A nanobody against a RelE/ParE family toxin

The surface we will look at was formed mostly by helices, with a short stretch of strand alongside, and it mixed aliphatic, aromatic and charged side chains. It belonged to a RelE/ParE family toxin from a type II toxin-antitoxin system of Parabacteroides. Everything said here about structures and binding came from computed predictions, and none of it was measured.

The target sequence: MDEIRIKWLPKAVGHIDDHCAFLAEKNEKAAYELYITLVKSADIFYTFPQAGPVEPLLADMPECFRSLVVNGHYKLVYTVKECLIEIHAVWDCRQDTLRLKQVLER

The starting nanobody: QVQLQESGGGLVQPGGSLRLSCAASGFTIFFRDMRWYRQAPGEEREFVAFIRSGDGSTNYADSVKGRFTISRDNGKNTLYLQMNSLKPEDTAVYFCVADQERIFESWGQGTQVTVSS

Here is the predicted structure of the unmutated complex.
Amino acid sequence: MDEIRIKWLPKAVGHIDDHCAFLAEKNEKAAYELYITLVKSADIFYTFPQAGPVEPLLADMPECFRSLVVNGHYKLVYTVKECLIEIHAVWDCRQDTLRLKQVLER
Amino acid sequence: QVQLQESGGGLVQPGGSLRLSCAASGFTIFFRDMRWYRQAPGEEREFVAFIRSGDGSTNYADSVKGRFTISRDNGKNTLYLQMNSLKPEDTAVYFCVADQERIFESWGQGTQVTVSS
């Protein structure tokens, strides 16, 4: 199998920062642990690029987004093209799906 | 967009003090390993100081230990380098660096520090 590469798009990095920043106001240690957990959750893609199913809520978009639920209620929203995995969003599943599409289209 | 903007450089006499600032935008410094590097003309970049993401543990080059202190203010999203007992050999352009393994690395444009009598 060819070498797998994972690329975190800048907006996805910003999503992690935003999710963790609120928690950091209350508990910096827990915020740091959440950050590490979200980042490390992508490591499964080195072995199983298709670990997340094609996302039904984004099925009308041409990019063929996949998603993997991590840490209970976050989704890594990503694409797989050959050996390149691009992580486009880290989404809180409790948020409106229309907003997710807007974030991905930008 | 990710940016690092250094400031606080200048001309200072030997034995003097200077405090460098590095303001970050587009990301949160708490979650990044932050570093200061320096480069004198005609020389390679040299590690100066490090502060670890999260717990804030620090490490310094031997040449600056006891004289320089790296710190951060997470509320202002700003990294600092307090430089005391400055020597002519500390003259260099100082760079602020942020990185997170496999995610990104960002460098500031540098600020000039000159120590001369």
């Amino acid at each position: 199998m060819d070498e797998i590469r994972i690329k975190w798009l800048p907006k996805a990095v910003g999503h992690i920062d935003d999710h963790c920043a609120f928690l950091a106001e209350k508990n910096e240690k827990a915020a740091y642990e959440l950050y590490i957990t979200l980042v490390k959750s992508a490591d499964i893609f080195y072995t199983f690029p298709q670990a997340g199913p094609v996302e039904p809520l984004l099925a009308d978009m041409p990019e063929c987004f996949r998603s993997l639920v991590v840490n209970g209620h976050y989704k890594l929203v990503y694409t797989v093209k050959e050996c390149l995995i691009e992580i486009h969003a880290v989404w809180d599943c409790r948020q409106d799906t229309l907003r997710l599409k807007q974030v991905l289209e930008r | 967009q990710v940016q690092l903007q250094e400031s606080g450089g200048g001309l200072v006499q030997p034995g003097g003090s200077l405090r460098l600032s590095c303001a970050a935008s587009g990301f949160t410094i708490f979650f990044r390993d932050m570093r200061w590097y320096r480069q004198a003309p005609g020389e390679e970049r040299e590690f100066v100081a490090f502060i670890r993401s999260g717990d804030g543990s620090t490490n310094y080059a031997d040449s600056v230990k006891g004289r320089f202190t790296i710190s951060r203010d997470n509320g202002k999203n700003t990294l600092y380098l307090q430089m005391n007992s400055l020597k002519p050999e500390d003259t260099a352009v100082y760079f602020c660096v942020a990185d997170q393994e496999r995610i990104f690395e960002s460098w500031g444009q540098g600020t000039q520090v000159t120590v001369s009598s």

Residues were numbered sequentially along each chain, without an antibody numbering scheme. Each mutant was made from the running best and compared with it, beginning with the starting nanobody.

1. We begin with Arg102His and Phe104Leu in the binder's CDR3, which left predicted binding essentially unchanged. Neither the start nor this mutant could be placed reliably on the toxin, so there were no contacts to compare. The start remained the running best.

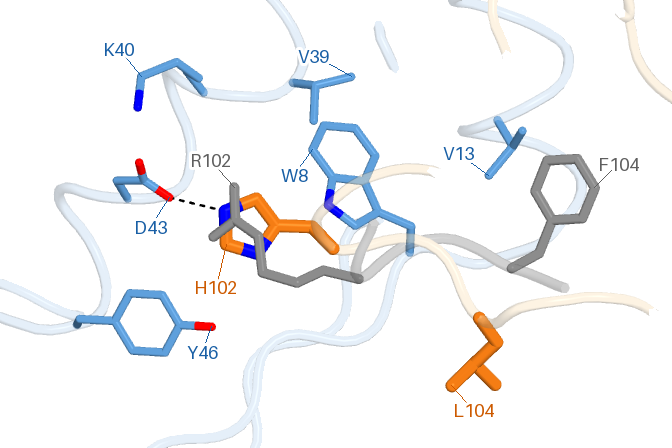
Arg102His and Phe104Leu, with old side chains in gray, new ones in orange, and target Trp8, Val13, Val39, Lys40, Asp43 and Tyr46 in blue. Throughout, dashed lines are the polar contacts of just the one model drawn; a bond that most other predictions lack is treated as absent in the text.

2. Thr28His and Arg32Tyr, both in CDR1, gave a mutant that was superior by the score. A defined binding mode now appeared. Binder His28 lay against target Asp17 and Ala21 and made a backbone hydrogen bond to Asp17, while binder Tyr32 hydrogen-bonded to target Tyr35. Rings with polar groups plausibly suited this partly polar patch, though neither replacement could be credited alone. Both were carried forward.

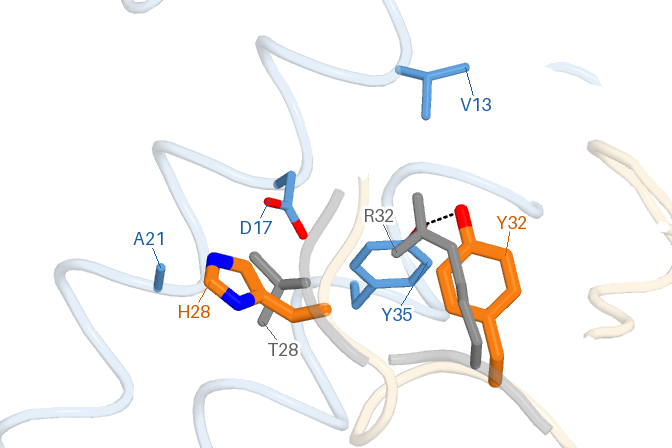
Thr28His and Arg32Tyr with target Val13, Asp17, Ala21 and Tyr35.

3. Arg102Tyr in CDR3 was predicted to be severely damaging. The arginine had rested against target Val39, Lys40 and Asp43, forming a salt bridge with the aspartate. With a neutral tyrosine there, the binder's placement became uncertain, suggesting that this particular design leaned on the charge pair. The mutant was dropped.

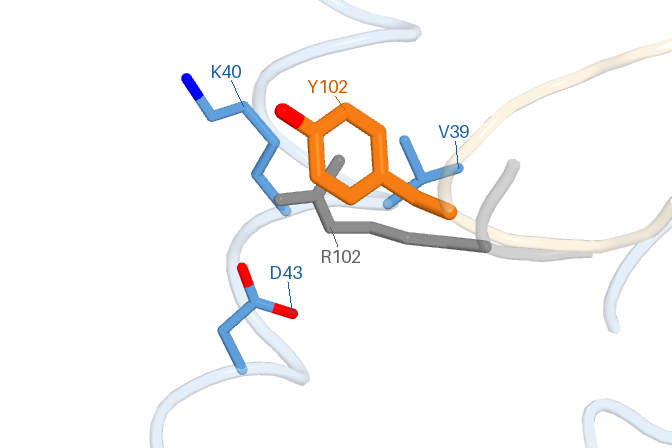
Arg102Tyr with target Val39, Lys40 and Asp43.

4. With Phe30Val in CDR1, predicted binding was reduced. The phenylalanine had covered target Glu28 and Tyr32, whereas valine only grazed Glu28. Binder Ser53 also lost its packing against target Tyr32. In this background the smaller side chain seemed to leave that target ring poorly covered, and the running best kept Phe30.

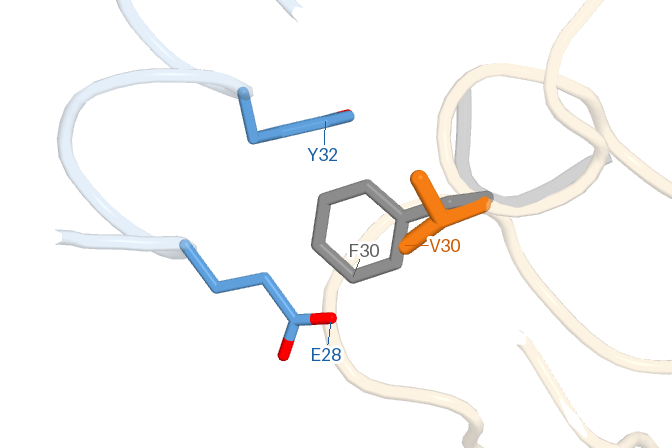
Phe30Val with target Glu28 and Tyr32.

5. Gly54Pro in CDR2, with Gln100Met and Arg102Tyr in CDR3, was expected to enhance affinity. Proline packed against target Tyr32, which glycine had hardly reached, and methionine extended the glutamine's contact with target Tyr35 to Ile36. Binder Tyr32 gained a hydrogen bond to target Asp17, and binder Phe104 met target Val13. There were costs: binder Ser53 lost its hydrogen bond and packing with target Tyr32, and binder Tyr102, lacking the salt bridge, only brushed target Trp8, Val39 and Asp43. Notice that Arg102Tyr had fared badly alone. The added nonpolar packing may have made the salt bridge dispensable. All three replacements entered the running best.

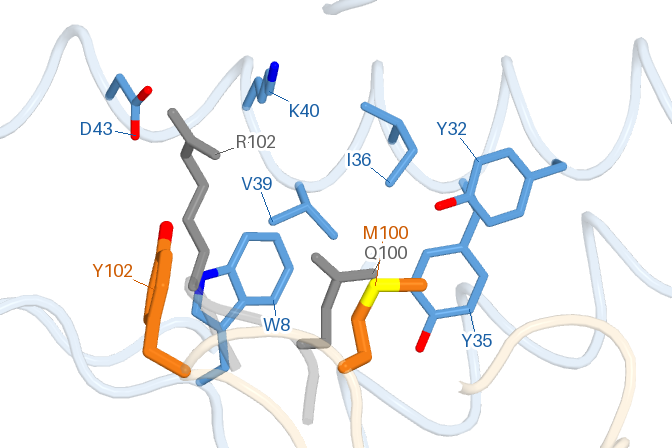
Gln100Met and Arg102Tyr with target Trp8, Tyr32, Tyr35, Ile36, Val39, Lys40 and Asp43.

6. The CDR1 mutant Phe27Tyr, Phe31Asp and Tyr32Phe was far inferior by the score, and it had no dependable placement. Binder Phe27 had been marginal, but Phe31 had sat among target Cys20, Ala21, Ala31, Tyr32 and Tyr35, where a carboxylate would probably be costly to bury. Binder Tyr32 also lost the hydroxyl suited to bonding with target Asp17 and Tyr35. The blame could not be apportioned, and nothing was kept.

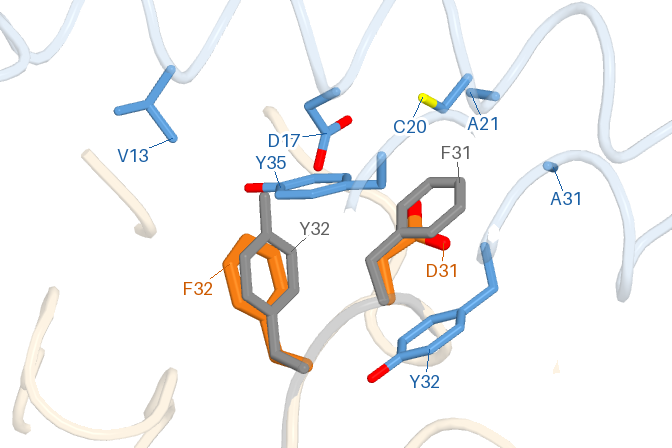
Phe31Asp and Tyr32Phe, overlaid on the earlier design's pose, with target Val13, Asp17, Cys20, Ala21, Ala31, Tyr32 and Tyr35.

7. Ile29Leu in CDR1 sharply reduced predicted binding. Neither residue made a persistent contact with the toxin, so the contacts did not explain this result. Perhaps the beta-branched isoleucine helped to shape the loop for its neighbours. It stayed in the running best.

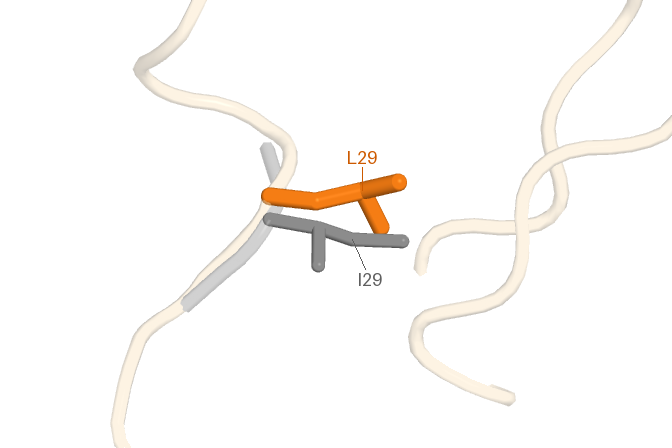
Ile29Leu, with no target residue near enough to be drawn.

8. Tyr32Lys in the binder's CDR1 was expected to reduce affinity greatly. Lysine formed a salt bridge with target Asp17 and still hydrogen-bonded to target Tyr35, but the tyrosine's packing against Tyr35 was gone. Binder His28 also lost a hydrogen bond to Asp17, and binder Phe104 lost its contact with target Val13. A complementary charge apparently could not stand in for the ring and the arrangement around it, so tyrosine was retained.

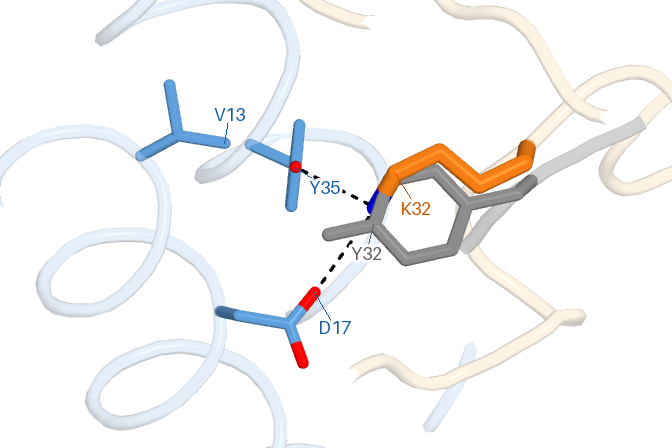
Tyr32Lys with target Val13, Asp17 and Tyr35.

9. Together, Tyr102His and Ile103Ser in CDR3 were predicted to be highly damaging. Binder Tyr102 had made only glancing contacts, but Ile103 had nestled against target Trp8, Val13 and Val39. The mutant could not be positioned with any certainty and was discarded. A small polar serine would be a poor match for that hydrophobic patch, although its effect was not isolated.

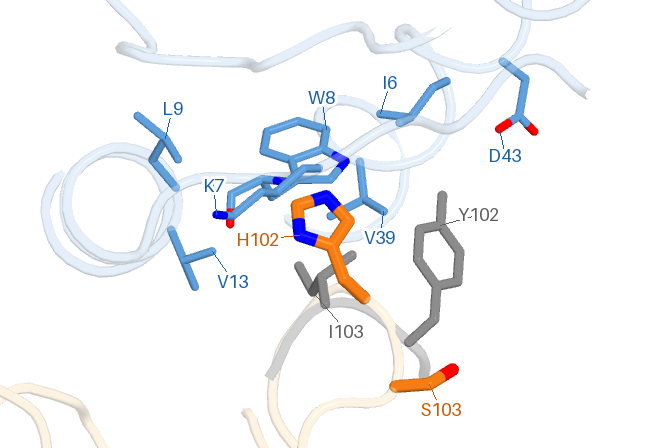
Tyr102His and Ile103Ser, overlaid on the earlier design's pose, with target residues including Trp8, Val13, Val39 and Asp43.

10. Tyr32Arg and Tyr102Arg restored two of the binder's starting residues, and predicted binding was greatly reduced. Arg32 formed a salt bridge with target Asp17 and packed against target Tyr35, but without the tyrosine's hydrogen bond to it. Arg102 regained its packing and its salt bridge with target Asp43, while lying near the like charge of target Lys40. Meanwhile binder His28 lost a hydrogen bond to Asp17, and binder Met100 came away from target Tyr35 and Ile36. The charge pairs seemingly did not repay those losses, and the running best stood.

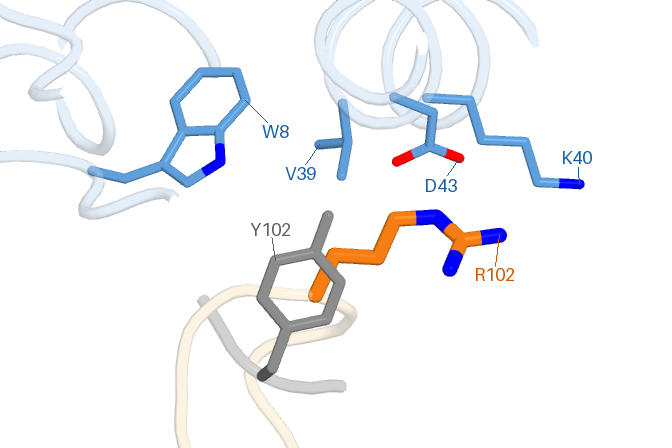
Tyr102Arg with target Trp8, Val39, Lys40 and Asp43.

11. Phe27Glu in CDR1 and Ser53Ala in CDR2 made a mutant much inferior by the score. The old residues had only skimmed target Asp17 and Tyr32, respectively, so lost contacts hardly explained why the binding mode became undefined. Glutamate might have been repelled by Asp17, or the phenylalanine might have supported the loop. Neither replacement went forward.

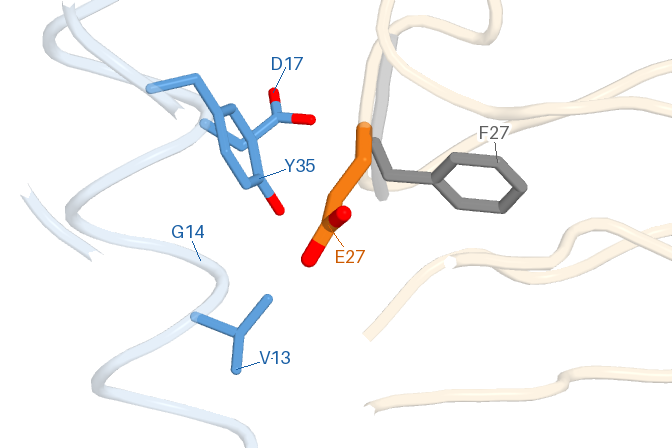
Phe27Glu, overlaid on the earlier design's pose, with target Val13, Gly14, Asp17 and Tyr35.

12. Phe27Tyr, Pro54Ala and Tyr102Arg, one in each CDR, were expected to reduce affinity substantially. Of the old residues, only Pro54 had packed firmly, against target Tyr32. Losing its ring was one possible cause, but with three replacements and no trustworthy model of the complex, that remained a guess. The mutant was set aside.

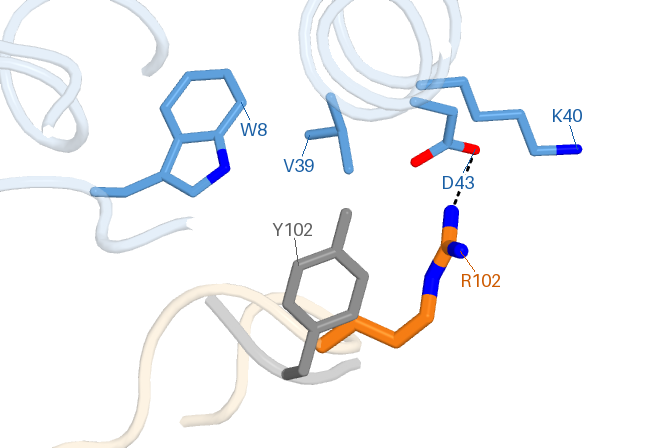
Tyr102Arg with target Trp8, Val39, Lys40 and Asp43.

13. Phe30Val in CDR1 came up again, and predicted binding was improved. Valine kept the packing against target Glu28 and gave up that against target Tyr32. Binder Phe31 now reached target Asp17 and Ala24 as well, and Asn74 in the binder's framework gained a hydrogen bond to Glu28. Compare mutant 4: with binder Pro54 now covering target Tyr32, the large ring may have become unnecessary, and removing it may have let the loop settle closer. This mutant became the running best.

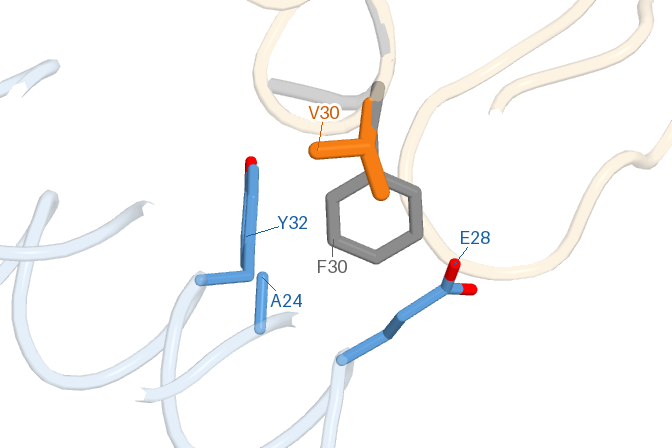
Phe30Val with target Ala24, Glu28 and Tyr32.

14. Phe104Leu in CDR3 was predicted to be very damaging. The phenylalanine had leaned on target Val13, and with leucine no reliable placement remained. Hydrophobicity alone seemed insufficient, so the ring's size or shape probably mattered. This replacement had also been part of mutant 1, when there was no defined interface to lose. Phe104 stayed.

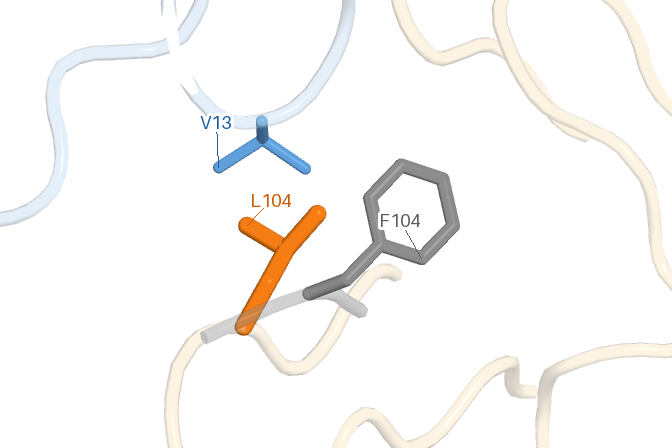
Phe104Leu with target Val13.

15. With Phe27Arg, Phe31Leu and Tyr32Asn in CDR1, the design was far inferior by the score. Binder Phe31 had by now spanned target Asp17, Cys20, Ala21, Ala24, Ala31, Tyr32 and Tyr35, while binder Tyr32 bonded to Asp17 and Tyr35. The mutant's position on the toxin was unresolved. Removing three aromatic rings at once probably dismantled the centre of the interface, and none of the replacements was kept.

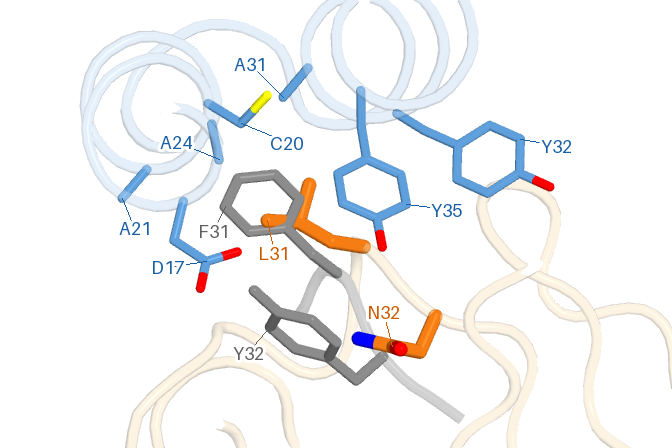
Phe31Leu and Tyr32Asn with target Asp17, Cys20, Ala21, Ala24, Ala31, Tyr32 and Tyr35.

16. Glu101Arg in CDR3 was expected to reduce affinity steeply. The glutamate had made only light contact with target Ile36 and Lys40, yet the mutant had no convincing binding mode. Reversing the charge may have turned an attraction to Lys40 into repulsion. The running best kept Glu101.

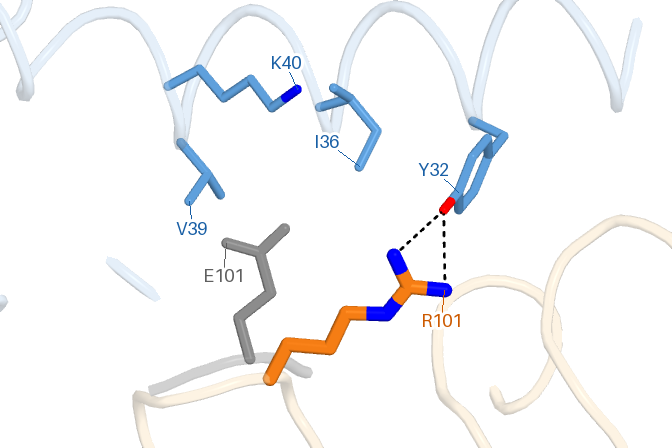
Glu101Arg with target Tyr32, Ile36, Val39 and Lys40.

The best design overall was mutant 13, which carried Thr28His, Phe30Val, Arg32Tyr, Gly54Pro, Gln100Met and Arg102Tyr. It was far superior to the start by the score, and its interface was predicted with confidence.

Its sequence: QVQLQESGGGLVQPGGSLRLSCAASGFHIVFYDMRWYRQAPGEEREFVAFIRSPDGSTNYADSVKGRFTISRDNGKNTLYLQMNSLKPEDTAVYFCVADMEYIFESWGQGTQVTVSS

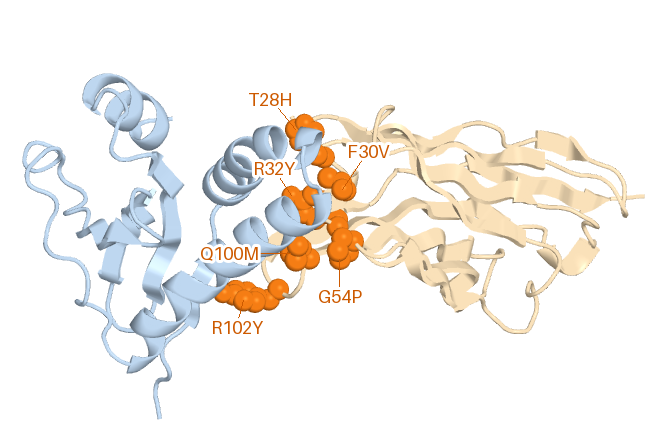
The whole final complex, with the target in pale blue, the binder in pale orange, and side chains that differ from the start as orange spheres.

So what did this target want from a binder? In CDR1, the predictions favored a phenylalanine at position 31, lying among the target's alanines and tyrosines, and a tyrosine at 32 that combined packing with hydrogen bonds to target Asp17 and Tyr35. Binder His28 added bonds to that same aspartate. A compact valine at 30 was favored only in the later background, where binder Pro54 covered target Tyr32. In the final model, binder Ser53 shared that ring, and binder Asn74 bonded to target Glu28.

In CDR3, the predictions favored nonpolar and aromatic side chains: Met100 against target Tyr35 and Ile36, Ile103 against target Trp8, Val13, Tyr35 and Val39, and Phe104 against target Val13. Binder Tyr102 ended up packing against and hydrogen-bonding to target Trp8, but it was accepted only alongside Pro54 and Met100.

The predictions argued against trading binder Tyr32 for a positive charge, even one that made a salt bridge, and against reversing the charge at 101. Even conservative swaps to leucine at 29 and 104 were disfavored. So were the mutants that altered binder Phe27, Phe31 or Ile103, although those positions were never changed alone. Overall, the models preferred closely fitted packing supported by hydrogen bonds, and the worth of a replacement depended on the residues already around it.